The target is an HTH merR-type domain-containing protein from Acidimicrobiales.

Target sequence: MSGYLIAEVAQRTGFSTSALRFYEQNGLVRPGRTPAGYRRYDDEHLETLAFIGRAKGFGLTLDEITELLGLLDQDQCAPVQHRLKDLVDTKIAEAEQRIAELSSFTDELRRVAATLDNHTPDGPCDDTCGCTTDTHPAIVTLSPANHPGVPDTTVS

Starting minibinder: SKENLEFLKSKSFKEKLKKIIKLLKKAGWSKEEVEEFVSPLIFDIKNGQSEFEGFFGEIDKIKDKEIKEKAKKLLKEIQDEFKEFLKELRARQ

Predicted complex (target, then binder):
């Protein structure tokens, strides 16, 4: 009878044993037990975990992954593909928006850099030197409170 | 990963882990249940994994509120110390 203990599954899947327990606690995987009471995973469980890993890599949340797994249990390929397409399209739109924001920020930084390169004043700092322009809108006003960060795609 | 063995050998980790084990036994956990908590935790630490959500989830199932809160506090302290240890490892270069 083939089966894997939790440390073996962690090694094969790249998940921590904590993550494997978390998925079990949330109903995404239901391992069996050995006679001694240790968790025992089979090949079908590993396939489910591989799917979870791919979905997590796309930035899907736990709830979204749970929904997709539920559709897979219905043995109907079209609803799974349709829902996954919708989720991926949403992630693409979000990524495109963040690219546009970063591009705008980068363009503003280039304009500031060009100003600094083209103007070398000879006297005390004043309004014409550019070195005291401290309120440039693109750097200060682009974030609600802080500079926009690189997105974190954590799913848990 | 070999460097993570330094954390496992630390007095602070060993003392806190021993306290957690005592709390789990007091909560009625069998030898096998304690082992099924401890061995995978050590495995994750060896592999640089510090998020521990599944282990916190197991502690949340403890019925005795005092034991649960004490065990959660100790596990959180281990987590914070390990995250700091990992940060220091990265800075060594």
């Amino acid at each position: 009878m083939s089966g894997y203990l939790i440390a073996e599954v962690a090694q094969r899947t790249g998940f921590s044993t904590s993550a494997l327990r978390f998925y079990e606690q949330n109903g995404l995987v239901r391992p069996g037990r050995t006679p001694a009471g240790y968790r025992r995973y089979d090949d079908e469980h590993l396939e489910t975990l591989a799917f979870i890993g791919r979905a997590k890599g796309f930035g899907l949340t736990l709830d979204e992954i749970t929904e997709l797994l539920g559709l897979l249990d219905q043995d109907q390929c079209a609803p799974v593909q349709h829902r996954l397409k919708d989720l991926v399209d949403t992630k693409i739109a979000e990524a495109e928006q963040r690219i546009a924001e970063l591009s705008s920020f980068t363009d503003e930084l280039r304009r500031v850099a060009a100003t600094l390169d083209n103007h070398t004043p000879d006297g005390p700092c004043d309004d014409t030197c550019g070195c005291t322009t401290d309120t440039h809108p693109a750097i200060v006003t682009l974030s609600p409170a802080n500079h926009p960060g690189v997105p974190d795609t954590t799913v848990s | 990963s070999k460097e993570n063995l330094e954390f496992l050998k630390s007095k602070s980790f060993k003392e806190k882990l021993k306290k957690i084990i005592k709390l789990l036994k007091k909560a009625g956990w069998s030898k096998e249940e304690v082992e099924e908590f401890v061995s995978p935790l050590i495995f994750d630490i060896k592999n640089g994994q510090s998020e521990f959500e599944g282990f916190f989830g197991e502690i949340d199932k403890i019925k005795d509120k005092e034991i649960k809160e004490k065990a959660k506090k100790l596990l959180k302290e281990i987590q914070d110390e390990f995250k700091e240890f990992l940060k220091e490892l990265r800075a060594r270069q």

Nothing here was measured in the laboratory: all structures and effects on binding are computational predictions.

## Lysine at 40

What does P40→K do in the binder's third helix? The proline rests on target I6 and T17, and its backbone hydrogen-bonds to T17. This candidate ranks far worse than the starting design, its parent. The model cannot place it reliably, perhaps because the target's nearby R21 and R39 repel the added positive charge.

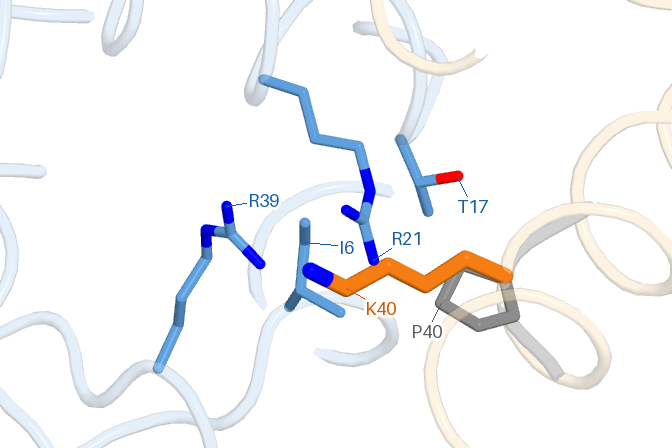
P40→K laid onto the parent's pose near target I6, T17, R21 and R39, with the old side chain gray, the new one orange and target residues blue. Only one of the repeated predictions is pictured each time, with dashes for its possible hydrogen bonds; a bond that most other predictions lack is treated as absent in the text.

## Phenylalanine at 36

How does E36→F fare? This helix 3 glutamate forms salt bridges with target R21 and R39, lies against Y38 and hydrogen-bonds to R21 through its backbone. The substitution is predicted to be strongly deleterious. No dependable pose emerges, probably because a neutral ring cannot replace the charge pairing.

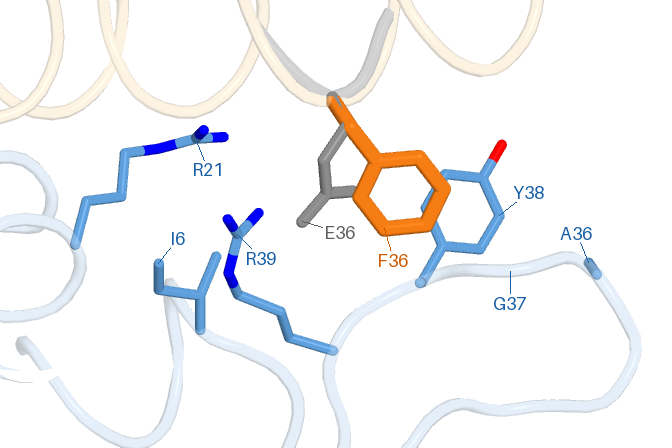
E36→F laid onto the parent's pose near target R21, Y38 and R39.

## Aspartate at 58

What about E58→D, in helix 4? The glutamate pairs with target R21 and R39 and hydrogen-bonds to Q25. The candidate ranks better and becomes the parent. Aspartate keeps the same partners, while binder E36 loses its salt bridge with R21. The contacts do not explain the gain, though a shorter acid has less flexibility to give up on binding.

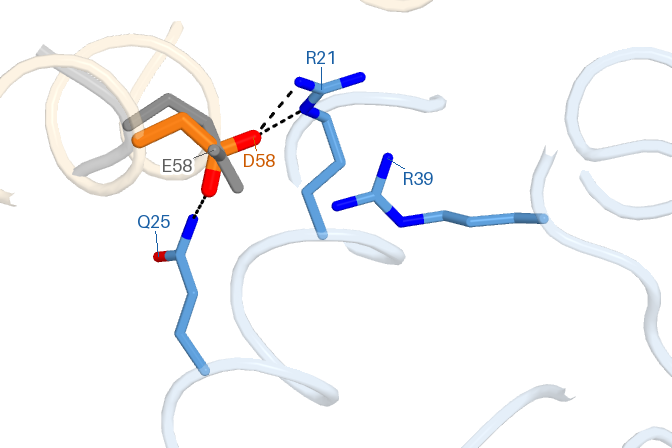
E58→D with target R21, Q25 and R39.

## Aspartate at 53

What does E53→D change? This helix 4 residue hydrogen-bonds to target S18 through its backbone. The substitution is predicted to be neutral, and the parent stays. Aspartate makes the same bond, which suggests that side-chain length matters little here.

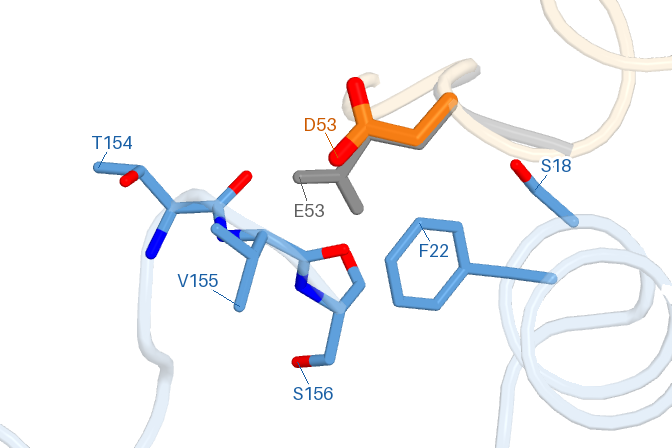
E53→D with target S18 and F22.

## Arginine at 49

How does Q49→R affect the loop between the binder's helices 3 and 4? The glutamine lies against target S16. By the model, the candidate is more likely to bind, and it becomes the parent. Arginine still touches S16 and hydrogen-bonds to the backbone of target G14. The backbone of binder F52 and the side chain of E53 also gain hydrogen bonds to target S18, so the benefit may reflect how the whole segment settles.

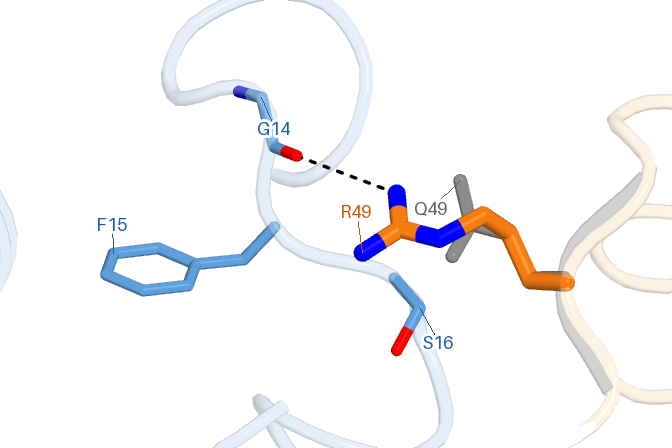
Q49→R with target G14, F15 and S16.

## Aspartate at 40

What happens with P40→D? The proline contacts target I6 and T17, with a backbone hydrogen bond to the latter. The substitution is predicted to be beneficial and is carried forward. Aspartate preserves these contacts and adds a salt bridge with target R21, while binder E32 comes to rest on target Y38. Charge complementarity is a likely reason, and would also account for the result with lysine.

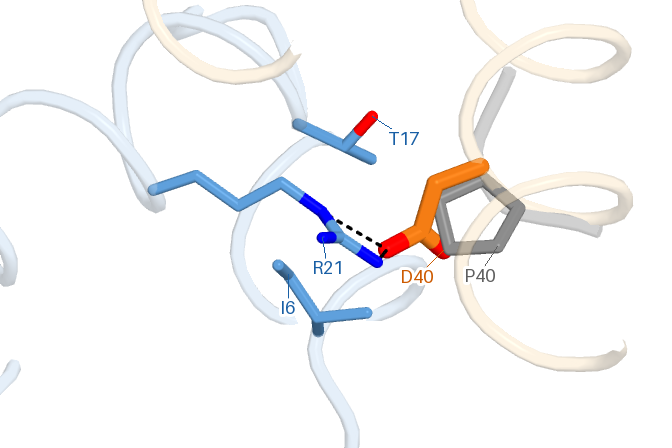
P40→D with target I6, T17 and R21.

## Lysine at 54

What does G54→K do in helix 4? The glycine's backbone hydrogen-bonds to target S18, including its main chain, and to Q25. The candidate is far less likely to bind, by the model, and the parent stands. Its position on the target is uncertain. Such a close backbone approach probably leaves no room for a long side chain.

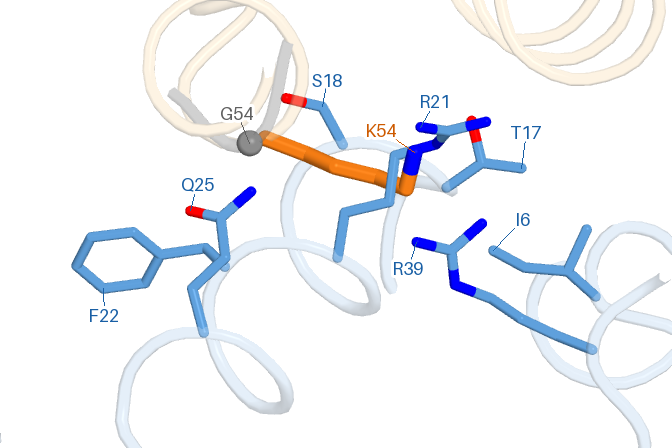
G54→K laid onto the parent's pose near target S18, R21, F22 and Q25.

## Aspartate at 54

And G54→D, which puts a short acid in place of the glycine held against target S18 and Q25? It ranks far worse than the parent, with no reliable pose. Since both charges fare badly, the likely problem is crowding, or the loss of a backbone shape that glycine allows.

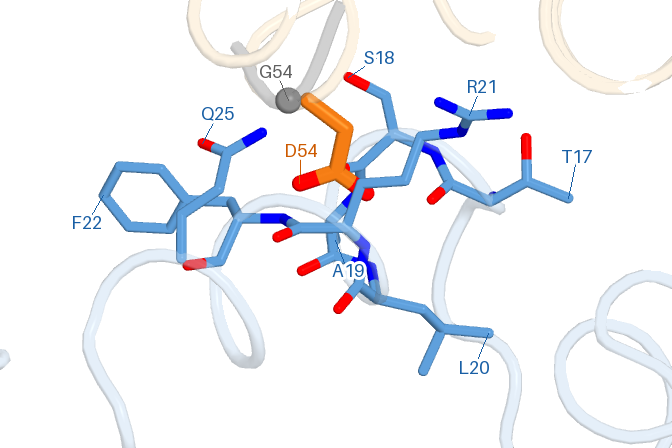
G54→D laid onto the parent's pose near target S18, R21 and Q25.

## Phenylalanine at 49

How does R49→F compare? The loop arginine touches target S16 and hydrogen-bonds to the backbone of G14. The candidate ranks about level with the parent, which is kept. The ring stays on S16, but the G14 bond disappears, as does the backbone bond from binder E36 to target R21. Neither bond appears essential.

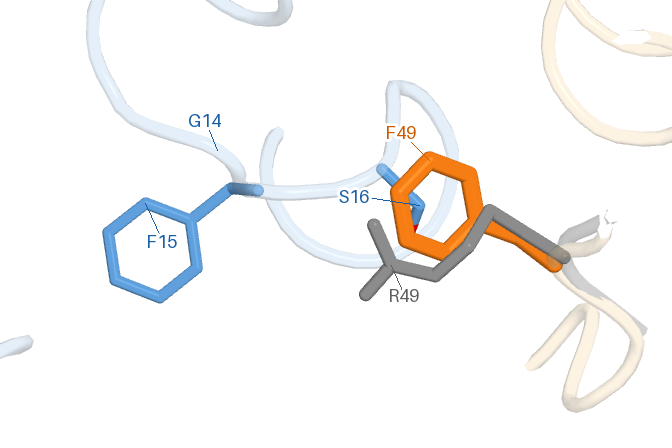
R49→F with target G14, F15 and S16.

## Histidine at 36

What comes of E36→H? In this parent, the glutamate pairs with target R33 and R39, rests on Y38, and hydrogen-bonds to R21 and the backbone of R39. The substitution is predicted to be strongly deleterious and is dropped. The model finds no convincing arrangement. Histidine is polar but lacks the negative charge these arginines seem to require.

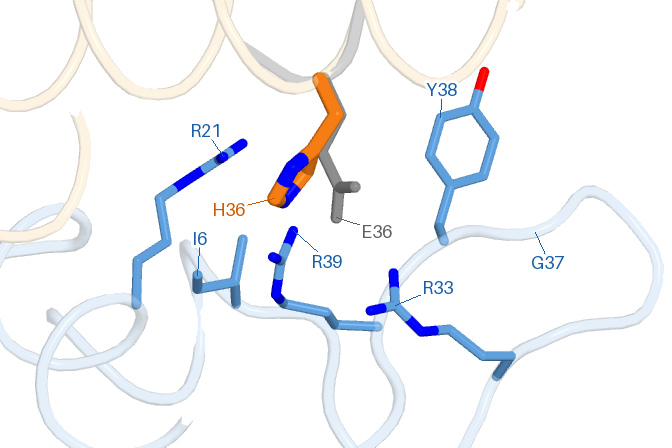
E36→H laid onto the parent's pose near target R21, R33, Y38 and R39.

## Glutamate at 44

What is the effect of D44→E in helix 3? The aspartate sits against target S16 and T17, hydrogen-bonding to the T17 side chain and the backbones of T17 and S18. The candidate ranks worse, so aspartate stays. Glutamate loses the S18 bond, although the backbone of binder E51 gains one. Binder D40 also leaves target I6, and binder F43 leaves A7 and A10, suggesting that the extra length nudges the helix away.

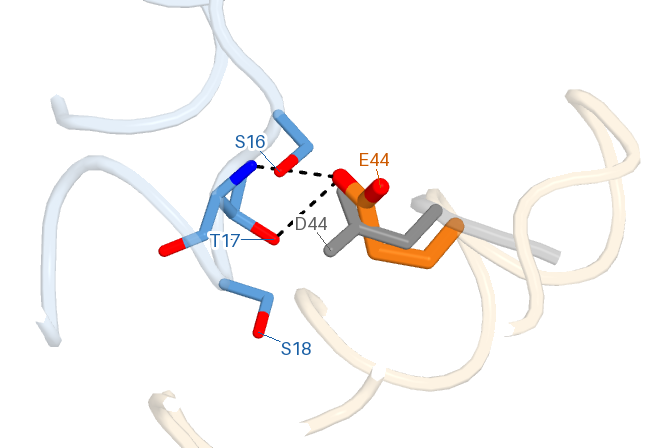
D44→E with target S16, T17 and S18.

## Tyrosine at 36

How does E36→Y fare, replacing the acid that lies on target Y38 and pairs with R33 and R39? By the model, this candidate is much less likely to bind than the parent, and its pose is unresolved. A hydroxyl evidently does not stand in for the carboxylate. All the rings tried here remove charge and add bulk, so either change could be responsible.

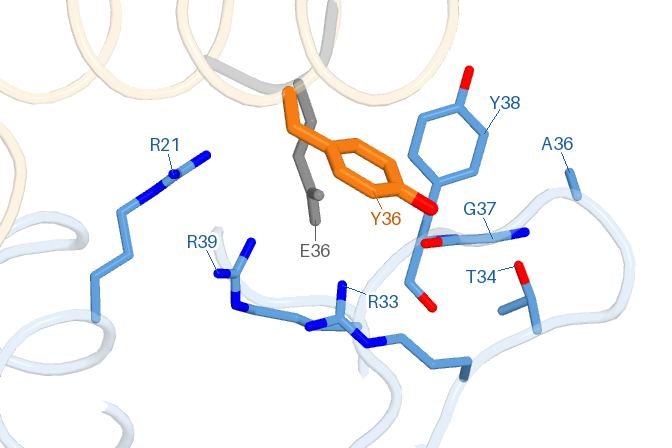
E36→Y laid onto the parent's pose near target R21, R33, Y38 and R39.

## Histidine at 53

What about E53→H? The glutamate now touches target F22 and hydrogen-bonds to S18 through both backbone and side chain. The predicted effect is neutral, leaving the parent in place. Histidine keeps the backbone bond and the F22 contact but loses the side-chain bond. As with aspartate, the main chain seems to be what counts.

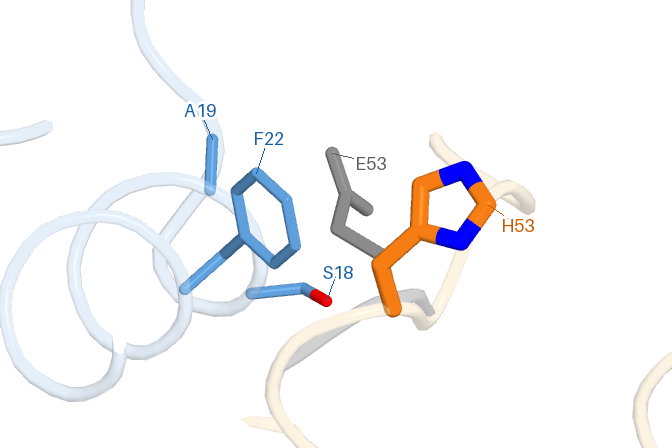
E53→H with target S18, A19 and F22.

## Histidine at 58

What does D58→H do? The aspartate bridges target R21 and R39 and hydrogen-bonds to Q25. The candidate ranks far below the parent and is set aside. It has no trustworthy pose. Both acids make these salt bridges, so losing the negative charge is the likely cause.

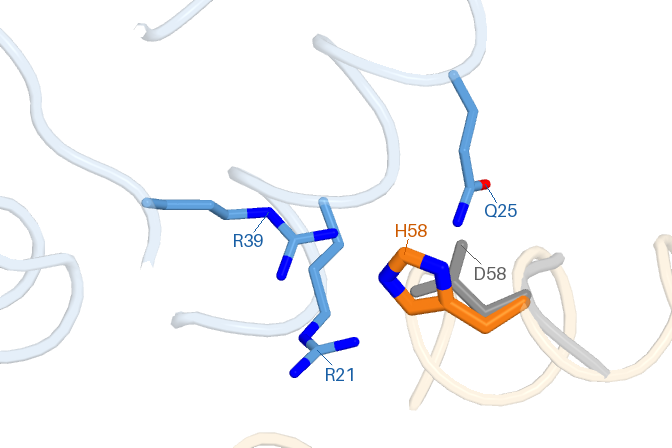
D58→H laid onto the parent's pose near target R21, Q25 and R39.

## Glutamate at 43

What follows from F43→E in helix 3? The ring covers a patch formed by target A7, A10, Q11 and T17. The substitution is predicted to be deleterious, and phenylalanine is retained. Glutamate only grazes Q11 and T17 and loses the alanines. A charged side chain is probably a poor match for this largely nonpolar surface.

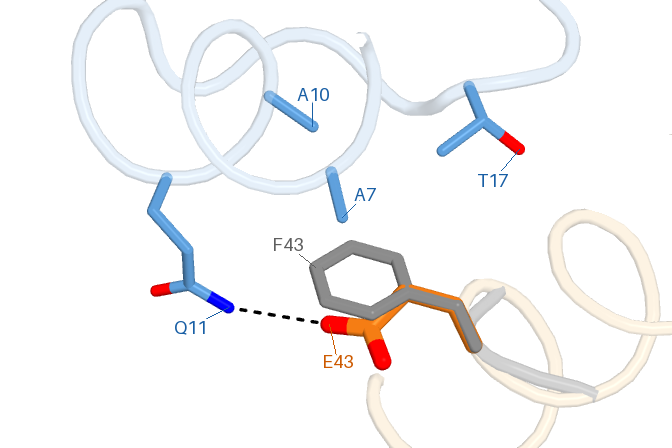
F43→E with target A7, A10, Q11 and T17.

## Lysine at 49

How does R49→K compare, given that arginine touches target S16 and bonds to the G14 backbone? The candidate is about as likely to bind as the parent, by the model, and arginine stays. Lysine keeps only the S16 contact. Taken with phenylalanine, this suggests that a large side chain on S16 is enough, though the contacts do not show why glutamine ranks lower.

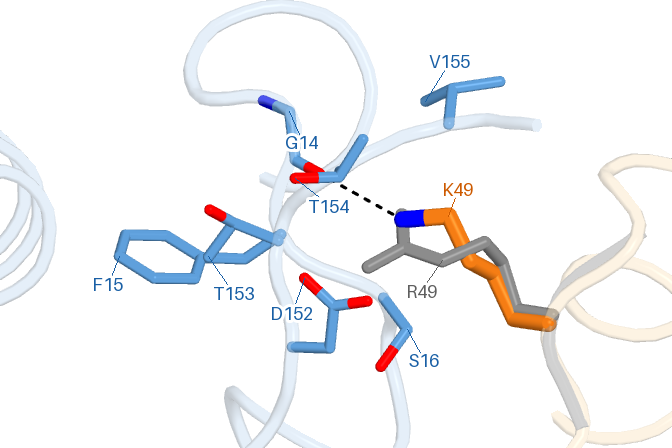
R49→K with target G14, F15 and S16.

## Glutamate at 40

What does D40→E change? The aspartate touches target I6, T17 and R21, with a backbone bond to T17 and a salt bridge to R21. The candidate ranks worse and is not kept. Glutamate retains the salt bridge but no longer nestles against R21. Binder E32 loses target Y38, binder E36 its backbone bond to R21, and binder F43 its contact with Q11. The longer acid seems to disturb the seating of helix 3.

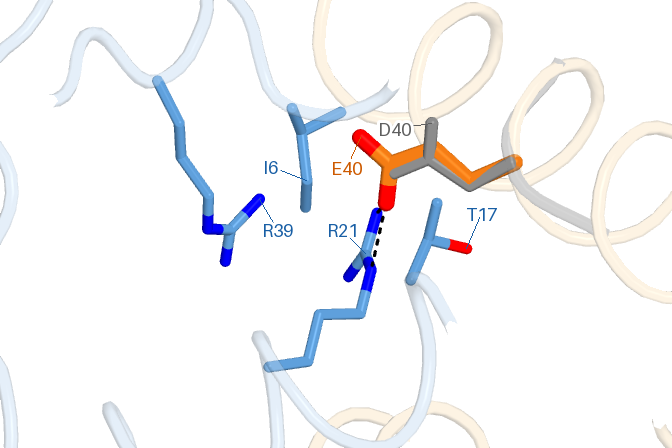
D40→E with target I6, T17, R21 and R39.

## What the target asks of a binder

The best design carries E58→D, Q49→R and P40→D. It ranks far better than the start, and its interface is predicted with confidence.

Final sequence: SKENLEFLKSKSFKEKLKKIIKLLKKAGWSKEEVEEFVSDLIFDIKNGRSEFEGFFGDIDKIKDKEIKEKAKKLLKEIQDEFKEFLKELRARQ

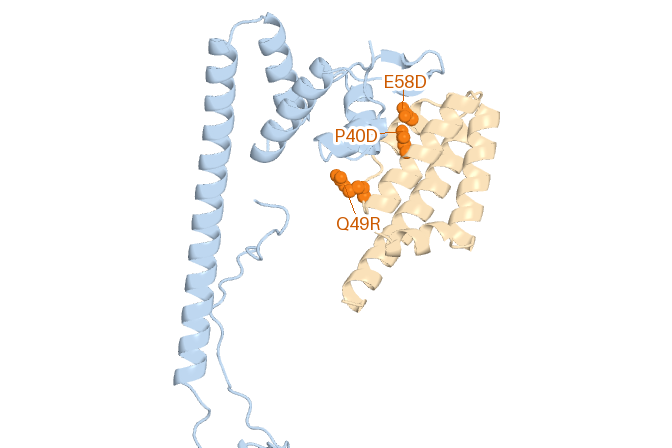
The final complex, with the target pale blue, the binder pale orange and side chains that differ from the start as orange spheres.

The predictions favor acids facing the target's R21, R33 and R39: glutamate at binder position 36 and aspartate at 40 and 58. They also favor aspartate at 44 against target S16 to S18, phenylalanine at 43 on the patch around A7 and A10, and glycine at 54, where the backbone meets S18. Binder position 49 does similarly well with arginine, lysine or phenylalanine, and 53 with glutamate, aspartate or histidine.

The model argues against rings in place of the acids at 36 and 58, lysine at 40, an acid at 43 and added bulk at 54. Length matters as well as charge: at 40, 44 and 58, aspartate ranks above glutamate.